Researcher: The target is a CBS-domain protein from Hahella, with this sequence: MPIYLVDAGHRIITPLSVDPRIKSVEELKSISAIHPIGPQDHGTRENFPYSGSEQESAPEGDISRLNAHDVMSSPVLYGKQDWSLDEGLSFLHEHKIRHLPVRDDQEVVGFLVERELLQAKLEQPEATLADLCAPYLMVGDDADLRRVSLVLVERDLDGALVRNVQGEVIGVLTATDILKAIAHFEVEAWA

The starting binder is a nanobody: QVKLQESGGGLVQPGESLTLSCAVSVRDFSRVILGWYRQAPGKQREMVASITPSERIRYLDSVKGRFTVSRDNTKNTVKLQMNSLKPEDTAIYYCNAYAPEFGRSRNYWGQGTQVTVSS

Predicted complex (target, then binder):
Amino acid sequence: MPIYLVDAGHRIITPLSVDPRIKSVEELKSISAIHPIGPQDHGTRENFPYSGSEQESAPEGDISRLNAHDVMSSPVLYGKQDWSLDEGLSFLHEHKIRHLPVRDDQEVVGFLVERELLQAKLEQPEATLADLCAPYLMVGDDADLRRVSLVLVERDLDGALVRNVQGEVIGVLTATDILKAIAHFEVEAWA
Amino acid sequence: QVKLQESGGGLVQPGESLTLSCAVSVRDFSRVILGWYRQAPGKQREMVASITPSERIRYLDSVKGRFTVSRDNTKNTVKLQMNSLKPEDTAIYYCNAYAPEFGRSRNYWGQGTQVTVSS
């Protein structure tokens, strides 16, 4: 399944290279405290027997079973490429979001974060959202969450757009979305 | 590798003109915001002119009407035409590129070129 950069509205496929440190992240996942929140073994769920079922340990780590569509934010809220910085910042504030996909009348042309808009407001106040757009990360809706997380860390990125098999953008996946998924599993496991 | 190289500085008389040029080697020149800054001895660096990819332009008030910034996306250059130069325009002039990258933008600077207007 592809994880790739999009530049100037054109899809490009960037090979995902395996960084030697990715193995250490895979080891970290194997020792993760993430508990599956499925129906097995949770006492706060109805129908919970004592965990005499086989393997009290969860099935494989729950993050390895999650994909992008399981944790993404939807629907996608878009800014327009010709918006001013203040229009973009007001939109982010109004909707309580910090990541802003940007489109023209027909297609997505960028993916911005609040920090970029704030920096530009201080340093390049005449810029439009179009002027700030740079290549951004796109992932398939079935992309393995662990692999997406590794790419985000390796590339020092905190978000991606999510597409379905038809090529439609269906969601935004942020580092915060991943943290919420982890917290949700841990809260339910302990509750 | 990002590189910015200024040229065109020199010594001129008051009222004369000078054209500064900056060759900009970046991955995607058409997307960077370009600018000229200057620093006189004992003063802070100040923006003189900036030009966005969509060619929105901003000038320092004291140079409006005398200086003109332009960009050439085919030659990857930004120029500053300086007319009616005054002694107070004496400074080191720096080329700047503000390059958007996802999650942040980066500033790149040239080494500077000296402009001296005799008093």

Where do they meet?

Modeller: The site centres on the target's stretch from E116 to L137, where acidic E116, E123, E126 and D131 mix with nonpolar A120, L132 and A134. Its L5, D7 and L157 also take part. All three binder loops, CDR1 to CDR3, make contact. Numbering is sequential along each chain, not by an antibody scheme. Every structure and outcome here is computed, and none is an experimental measurement.

Researcher: What happens with S54->T in the binder's CDR2 and Y98->L in CDR3?

Modeller: That mutant comes out far behind the starting design in the prediction. Y98 lies against target Q119, E123 and Q124 and hydrogen-bonds to the A120 backbone, while binder S54 only grazes target D131. Leucine lacks both ring and hydroxyl, a plausible cost, but the mutant has no reliable placement from which to read new contacts.

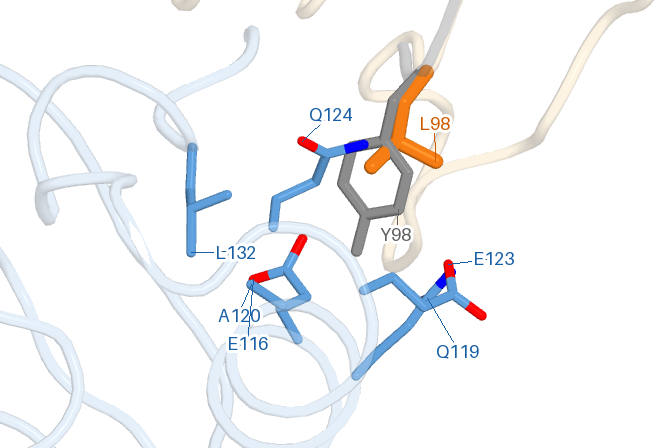
Y98->L near target A120, E123 and Q124, with the old side chain gray, the new one orange and target residues blue. Only one of the repeated predictions is pictured each time, with dashes for its possible hydrogen bonds; the text goes by what most predictions agree on, which may be fewer bonds.

Researcher: And Y98->H, with R31->S in CDR1 and R58->M in CDR2?

Modeller: Far behind as well, with no dependable binding position. Serine cannot reproduce R31's salt bridge to target D7, and histidine offers a smaller ring than tyrosine. R58, which rests on target P125 and E126, changes too, so the causes cannot be separated.

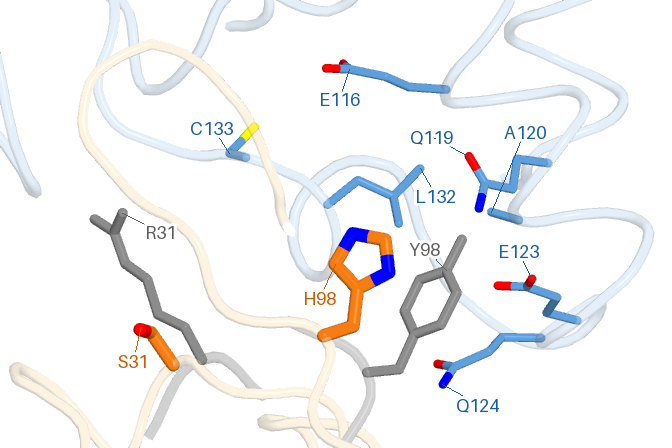
Y98->H and R31->S with target E123, Q124 and C133.

Researcher: What about S50->K and S54->H in CDR2, plus Y98->P?

Modeller: The prediction puts it far behind and leaves its placement uncertain. Two small serines at the edge of target Q124 and D131 become bulky, while proline removes the aromatic ring and may distort CDR3.

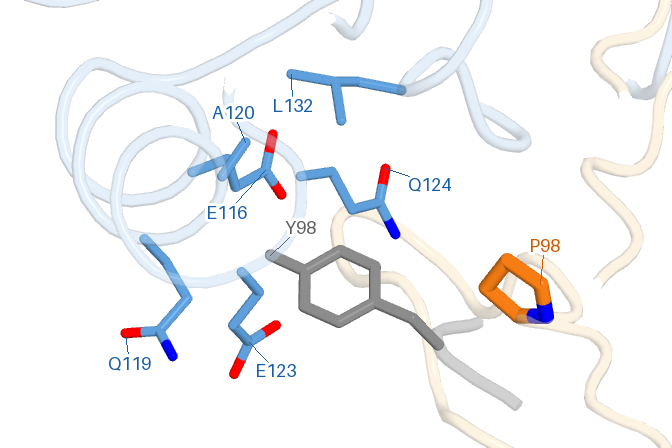
Y98->P beside target Q119, E123 and Q124.

Researcher: How does R58->L fare with F102->L and N107->K in CDR3?

Modeller: It comes out behind. L58 keeps the contacts with target P125 and E126, and K107 turns a hydrogen bond to target E123 into a salt bridge. Where F102 meets target F111, V113, L157 and G159, leucine meets L5, R155 and L157. Elsewhere, binder Y98 stops packing against target E123, and binder G103 loses its backbone bond to target E116. These losses may outweigh the new charge pair.

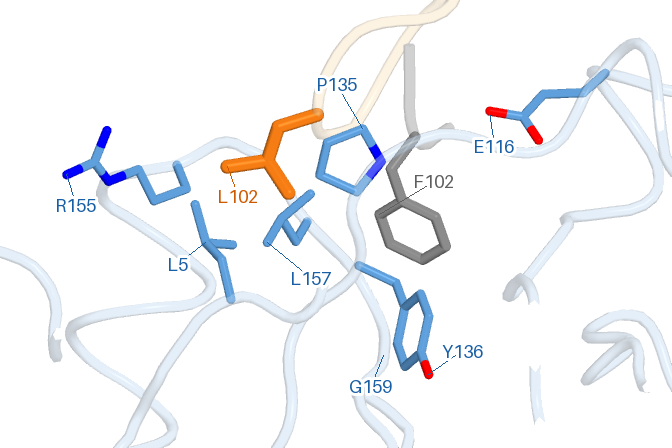
F102->L among target L5, R155 and L157.

Researcher: Suppose I33->V in CDR1 accompanies Y98->S and F102->V.

Modeller: That falls far behind, without a credible docking. All three side chains shrink, including I33, which leans on target Q124, so lost packing surface is a reasonable inference. The starting sequence remains the working design.

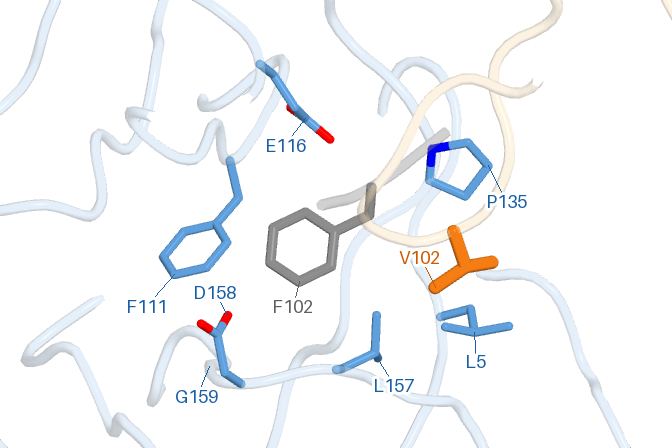
F102->V with target F111, L157 and G159.

Researcher: What do P100->M and F102->L do together in CDR3?

Modeller: They come out ahead in the prediction, and both enter the working design. P100 touches target L132, whereas the longer, flexible methionine also reaches E116. L102 settles against target L5 and L157, a nonpolar match. Better packing may compensate for the backbone bonds lost from binder G103 and S105 to target E116 and Q119. Neither substitution is tested alone, so the credit belongs to the pair.

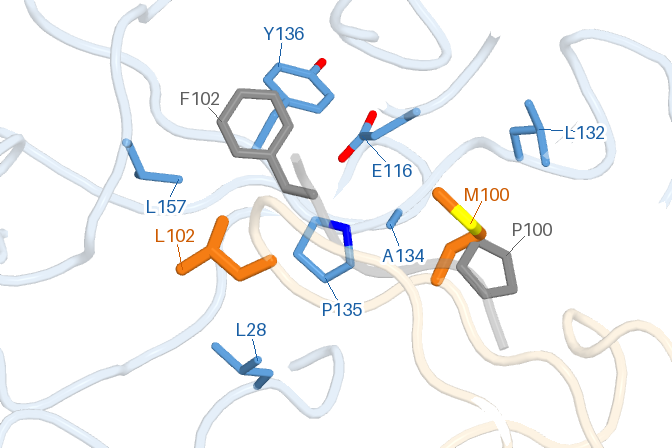
P100->M and F102->L with target E116, L132 and L157.

Researcher: From there, what about G103->R and R104->N in the same loop?

Modeller: The mutant lands far behind, and its position on the target is unresolved. In the working design, these residues bond through their backbones to target R115 and E116. Replacing glycine may restrict the loop shape that permits those bonds.

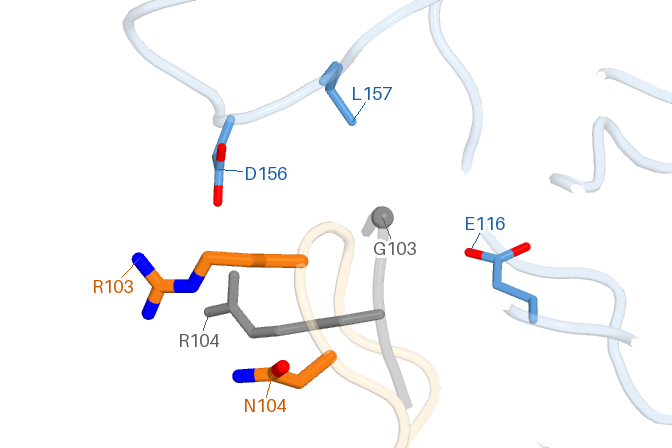
G103->R and R104->N near target E116, D156 and L157.

Researcher: Take T52->H and R56->Q in CDR2, with N96->H in CDR3.

Modeller: This trails far behind, with no trustworthy complex. T52 packs against and hydrogen-bonds to target D131, R56 lies along target E126 and T128, and N96 just brushes target Q124. Histidine may fit poorly in threonine's space, and glutamine removes a positive charge beside an acidic patch.

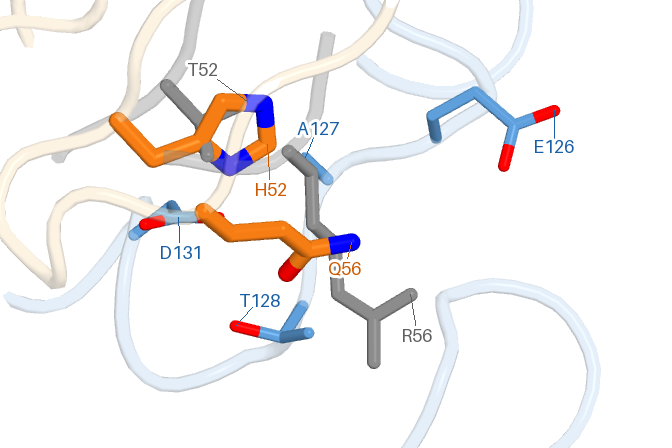
T52->H and R56->Q beside target E126, T128 and D131.

Researcher: And R31->Y, I33->E and R58->L?

Modeller: Far behind in the prediction, with no settled binding position. Tyrosine gives up the charge pairing with target D7, and glutamate puts a negative charge next to target Q124 on an already acidic surface. Either could hurt. Leucine at binder position 58 preserves its contacts in the earlier mutant, making it a less obvious suspect.

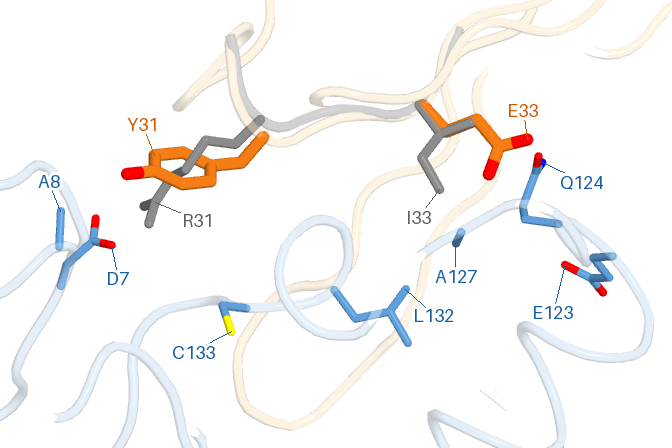
R31->Y and I33->E with target D7, Q124 and C133.

Researcher: What if CDR2 takes T52->Q, S54->D and R56->G?

Modeller: It comes out far behind and cannot be placed reliably. T52 and S54 both hydrogen-bond to target D131 in the working design. Aspartate would probably repel that carboxylate, while glycine strips away the side chain covering target E126 and T128.

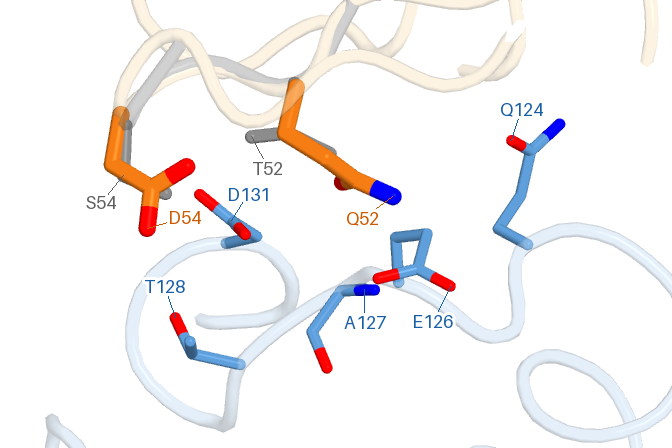
T52->Q and S54->D near target A127, T128 and D131.

Researcher: How about R56->Y, Y98->D and R104->K?

Modeller: That set finishes far behind, leaving its contacts uncertain. Aspartate replaces a broad ring with a short acid beside target E123, and tyrosine removes the positive charge near target E126. Lysine seems milder, since R104 bonds to target E116 through its backbone.

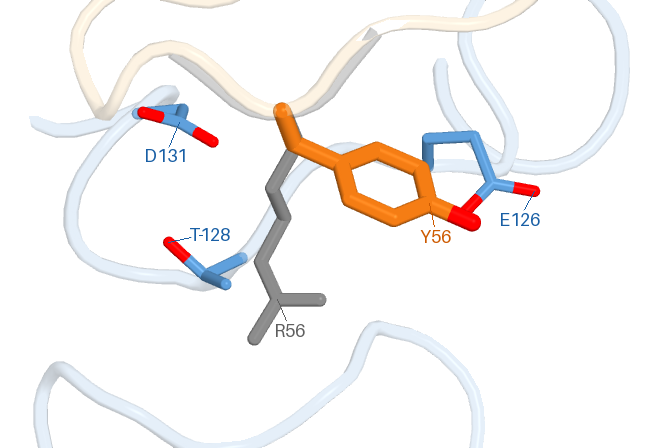
R56->Y beside target E126, T128 and D131.

Researcher: What follows from R31->I, P53->N and L102->Y, one in each loop?

Modeller: The prediction leaves it far behind, without a convincing arrangement. Isoleucine cannot form the salt bridge to target D7, asparagine replaces a rigid proline resting on target D131, and tyrosine brings bulk and a hydroxyl to target L5 and L157. Any of these might contribute.

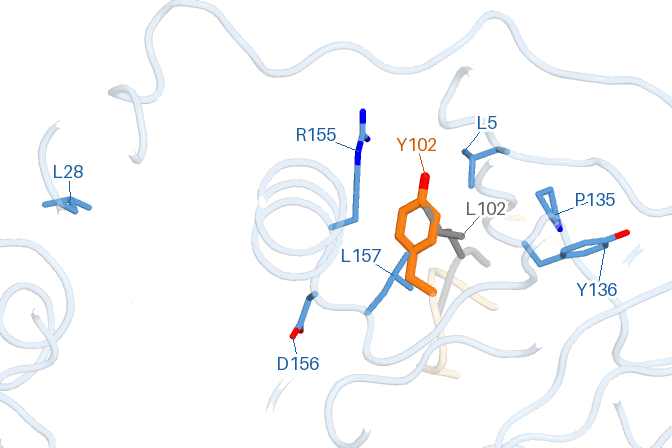
L102->Y among target L5, Y136 and L157.

Researcher: And L102->Y with only R56->N?

Modeller: Again far behind, though here the contacts can be read. Y102 still sits against target L5 and L157, but the shorter N56 hardly reaches target E126, T128 or D131. Binder R104 also loses its backbone bond to target E116. This suggests that arginine's reach matters at 56, without clearing the tyrosine.

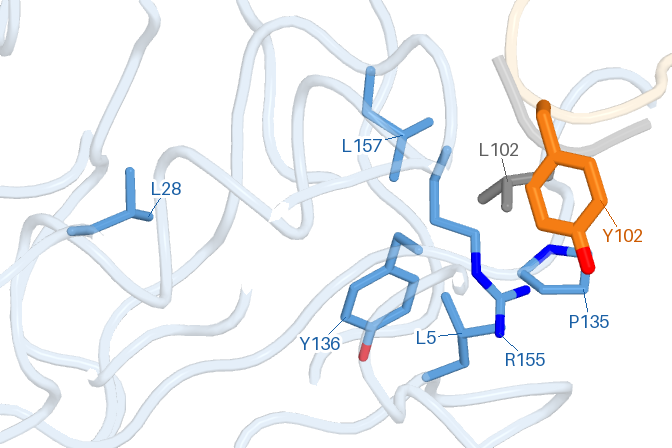
L102->Y with target L5, R155 and L157.

Researcher: What about R56->H and R58->W, with E101->F in CDR3?

Modeller: They drop the design far behind, and no clear placement emerges. Rings replace two flexible, positive side chains around target E126, which may spoil both fit and charge balance. E101 has only glancing contact with target E116 and A134, so its contacts explain little.

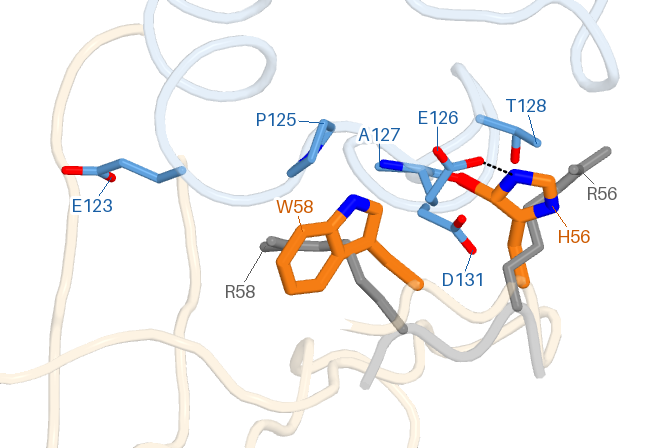
R56->H and R58->W near target P125, E126 and T128.

Researcher: How does CDR3 respond to A99->V, R104->G and S105->P?

Modeller: This mutant comes out ahead, and all three substitutions carry forward. Position 99 makes no steady target contact either way. G104 gives up the backbone bond to target E116, and P105 packs against target Q119 where serine made a hydrogen bond. Target E123 gains a hydrogen bond from binder Y98 and loses one from binder N107. Glycine and proline may favor a suitable turn, but the contacts alone do not explain the gain.

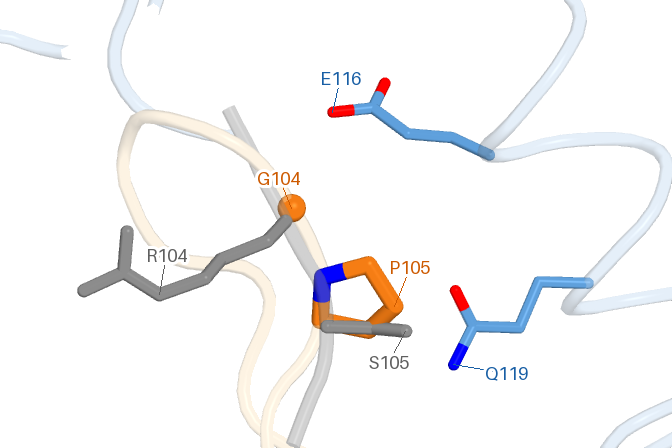
R104->G and S105->P beside target E116 and Q119.

Researcher: On that background, what do R31->S, I33->V and M100->L give?

Modeller: A mutant far behind the working design, with its docking in doubt. R31's links to target D7 and the C133 backbone are probably lost. Valine offers less surface to target Q124, and branched leucine may not follow methionine's path across target E116, L132 and A134.

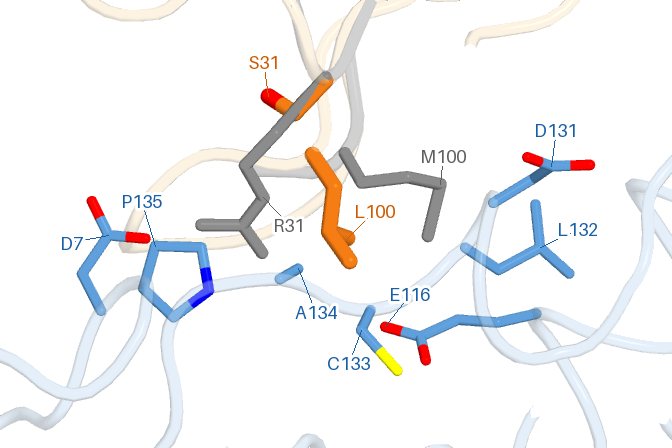
M100->L and R31->S with target D7, E116 and L132.

Researcher: And S54->T, R58->Y and Y98->W?

Modeller: The prediction puts this ahead, making it the working design. Tryptophan keeps tyrosine's packing against target E123 and Q124 and its hydrogen bond to E123, while adding nonpolar contact with A120 and L132. T54 retains the hydrogen bonds to target D131 and now packs there too, whereas Y58 largely withdraws from target P125 and E126.

Elsewhere, binder S50 bonds to target Q124, binder T52 meets target A127, and binder R56 bonds to the target's E126 backbone, although binder R27 loses a salt bridge to target D7. The larger ring plausibly helps, but its share is not isolated.

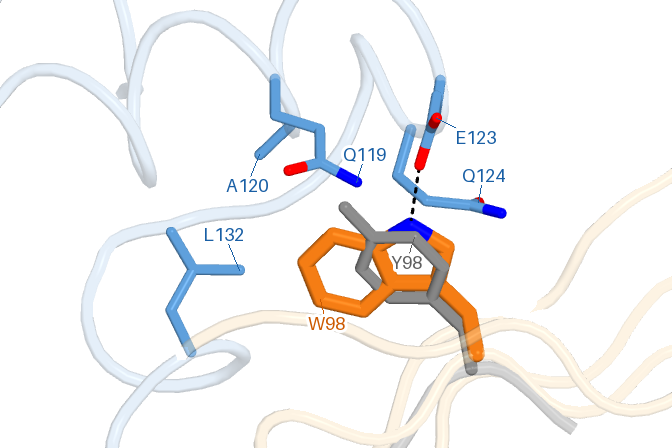
Y98->W among target A120, E123, Q124 and L132.

Researcher: What happens with N96->D and G104->T in CDR3?

Modeller: It comes out far behind, so neither is kept. Position 96 loses its faint contact with target Q124, and 104 still only skims target E116. The larger changes are indirect: binder S50 and N107 lose the hydrogen bonds they make in the working design to target Q124 and E123, and binder L102 leaves target Y136. Added negative charge or a stiffer turn may shift the loops.

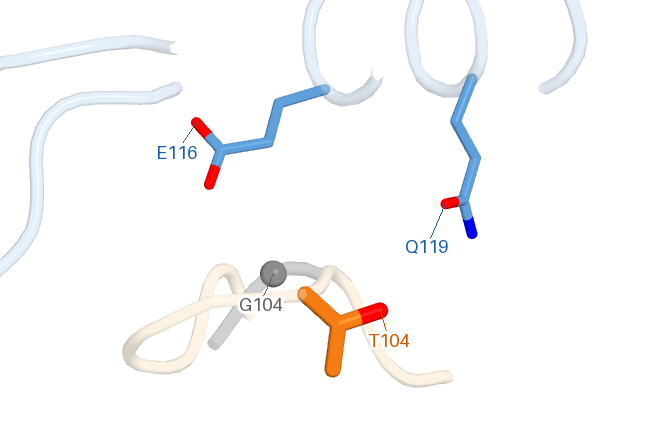
G104->T near target E116 and Q119.

Researcher: Which design is best overall?

Modeller: The one carrying S54->T, R58->Y, Y98->W, A99->V, P100->M, F102->L, R104->G and S105->P. It comes out far ahead of the start, with a confidently predicted interface. Its sequence is: QVKLQESGGGLVQPGESLTLSCAVSVRDFSRVILGWYRQAPGKQREMVASITPTERIYYLDSVKGRFTVSRDNTKNTVKLQMNSLKPEDTAIYYCNAWVMELGGPRNYWGQGTQVTVSS

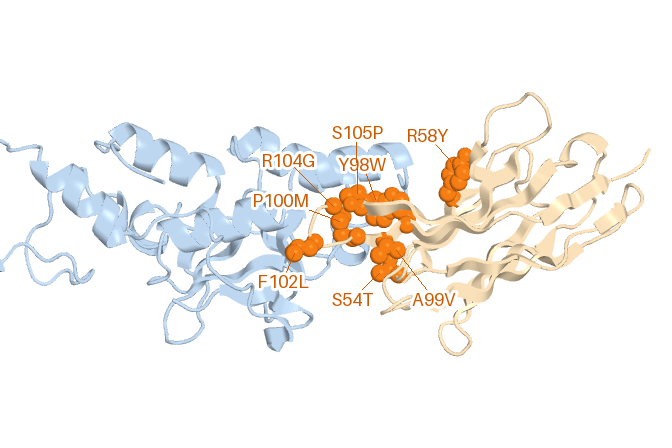
The whole final complex, with the target pale blue, the binder pale orange and side chains that differ from the start as orange spheres.

Researcher: So what does this target want from a binder?

Modeller: The predictions favor nonpolar packing from CDR3: a large aromatic that can donate a hydrogen bond at 98, over target A120, E123 and Q124; methionine at 100, against target L132; and leucine at 102, against target L5 and L157. Glycine and proline at 104 and 105 appear to suit that loop.

Around it, they favor partners for the target's acids: arginine at 31 for target D7, arginine at 56 for target E126, and small hydroxyl-bearing residues at 52 and 54 for target D131. Binder I33 and S50 engage target Q124, and binder N107 bonds to target E123.

They argue against shrinking position 98, replacing either of those arginines, crowding target D131, or adding acids facing this acidic surface. Because every mutant combines substitutions, these preferences for individual positions remain inferences.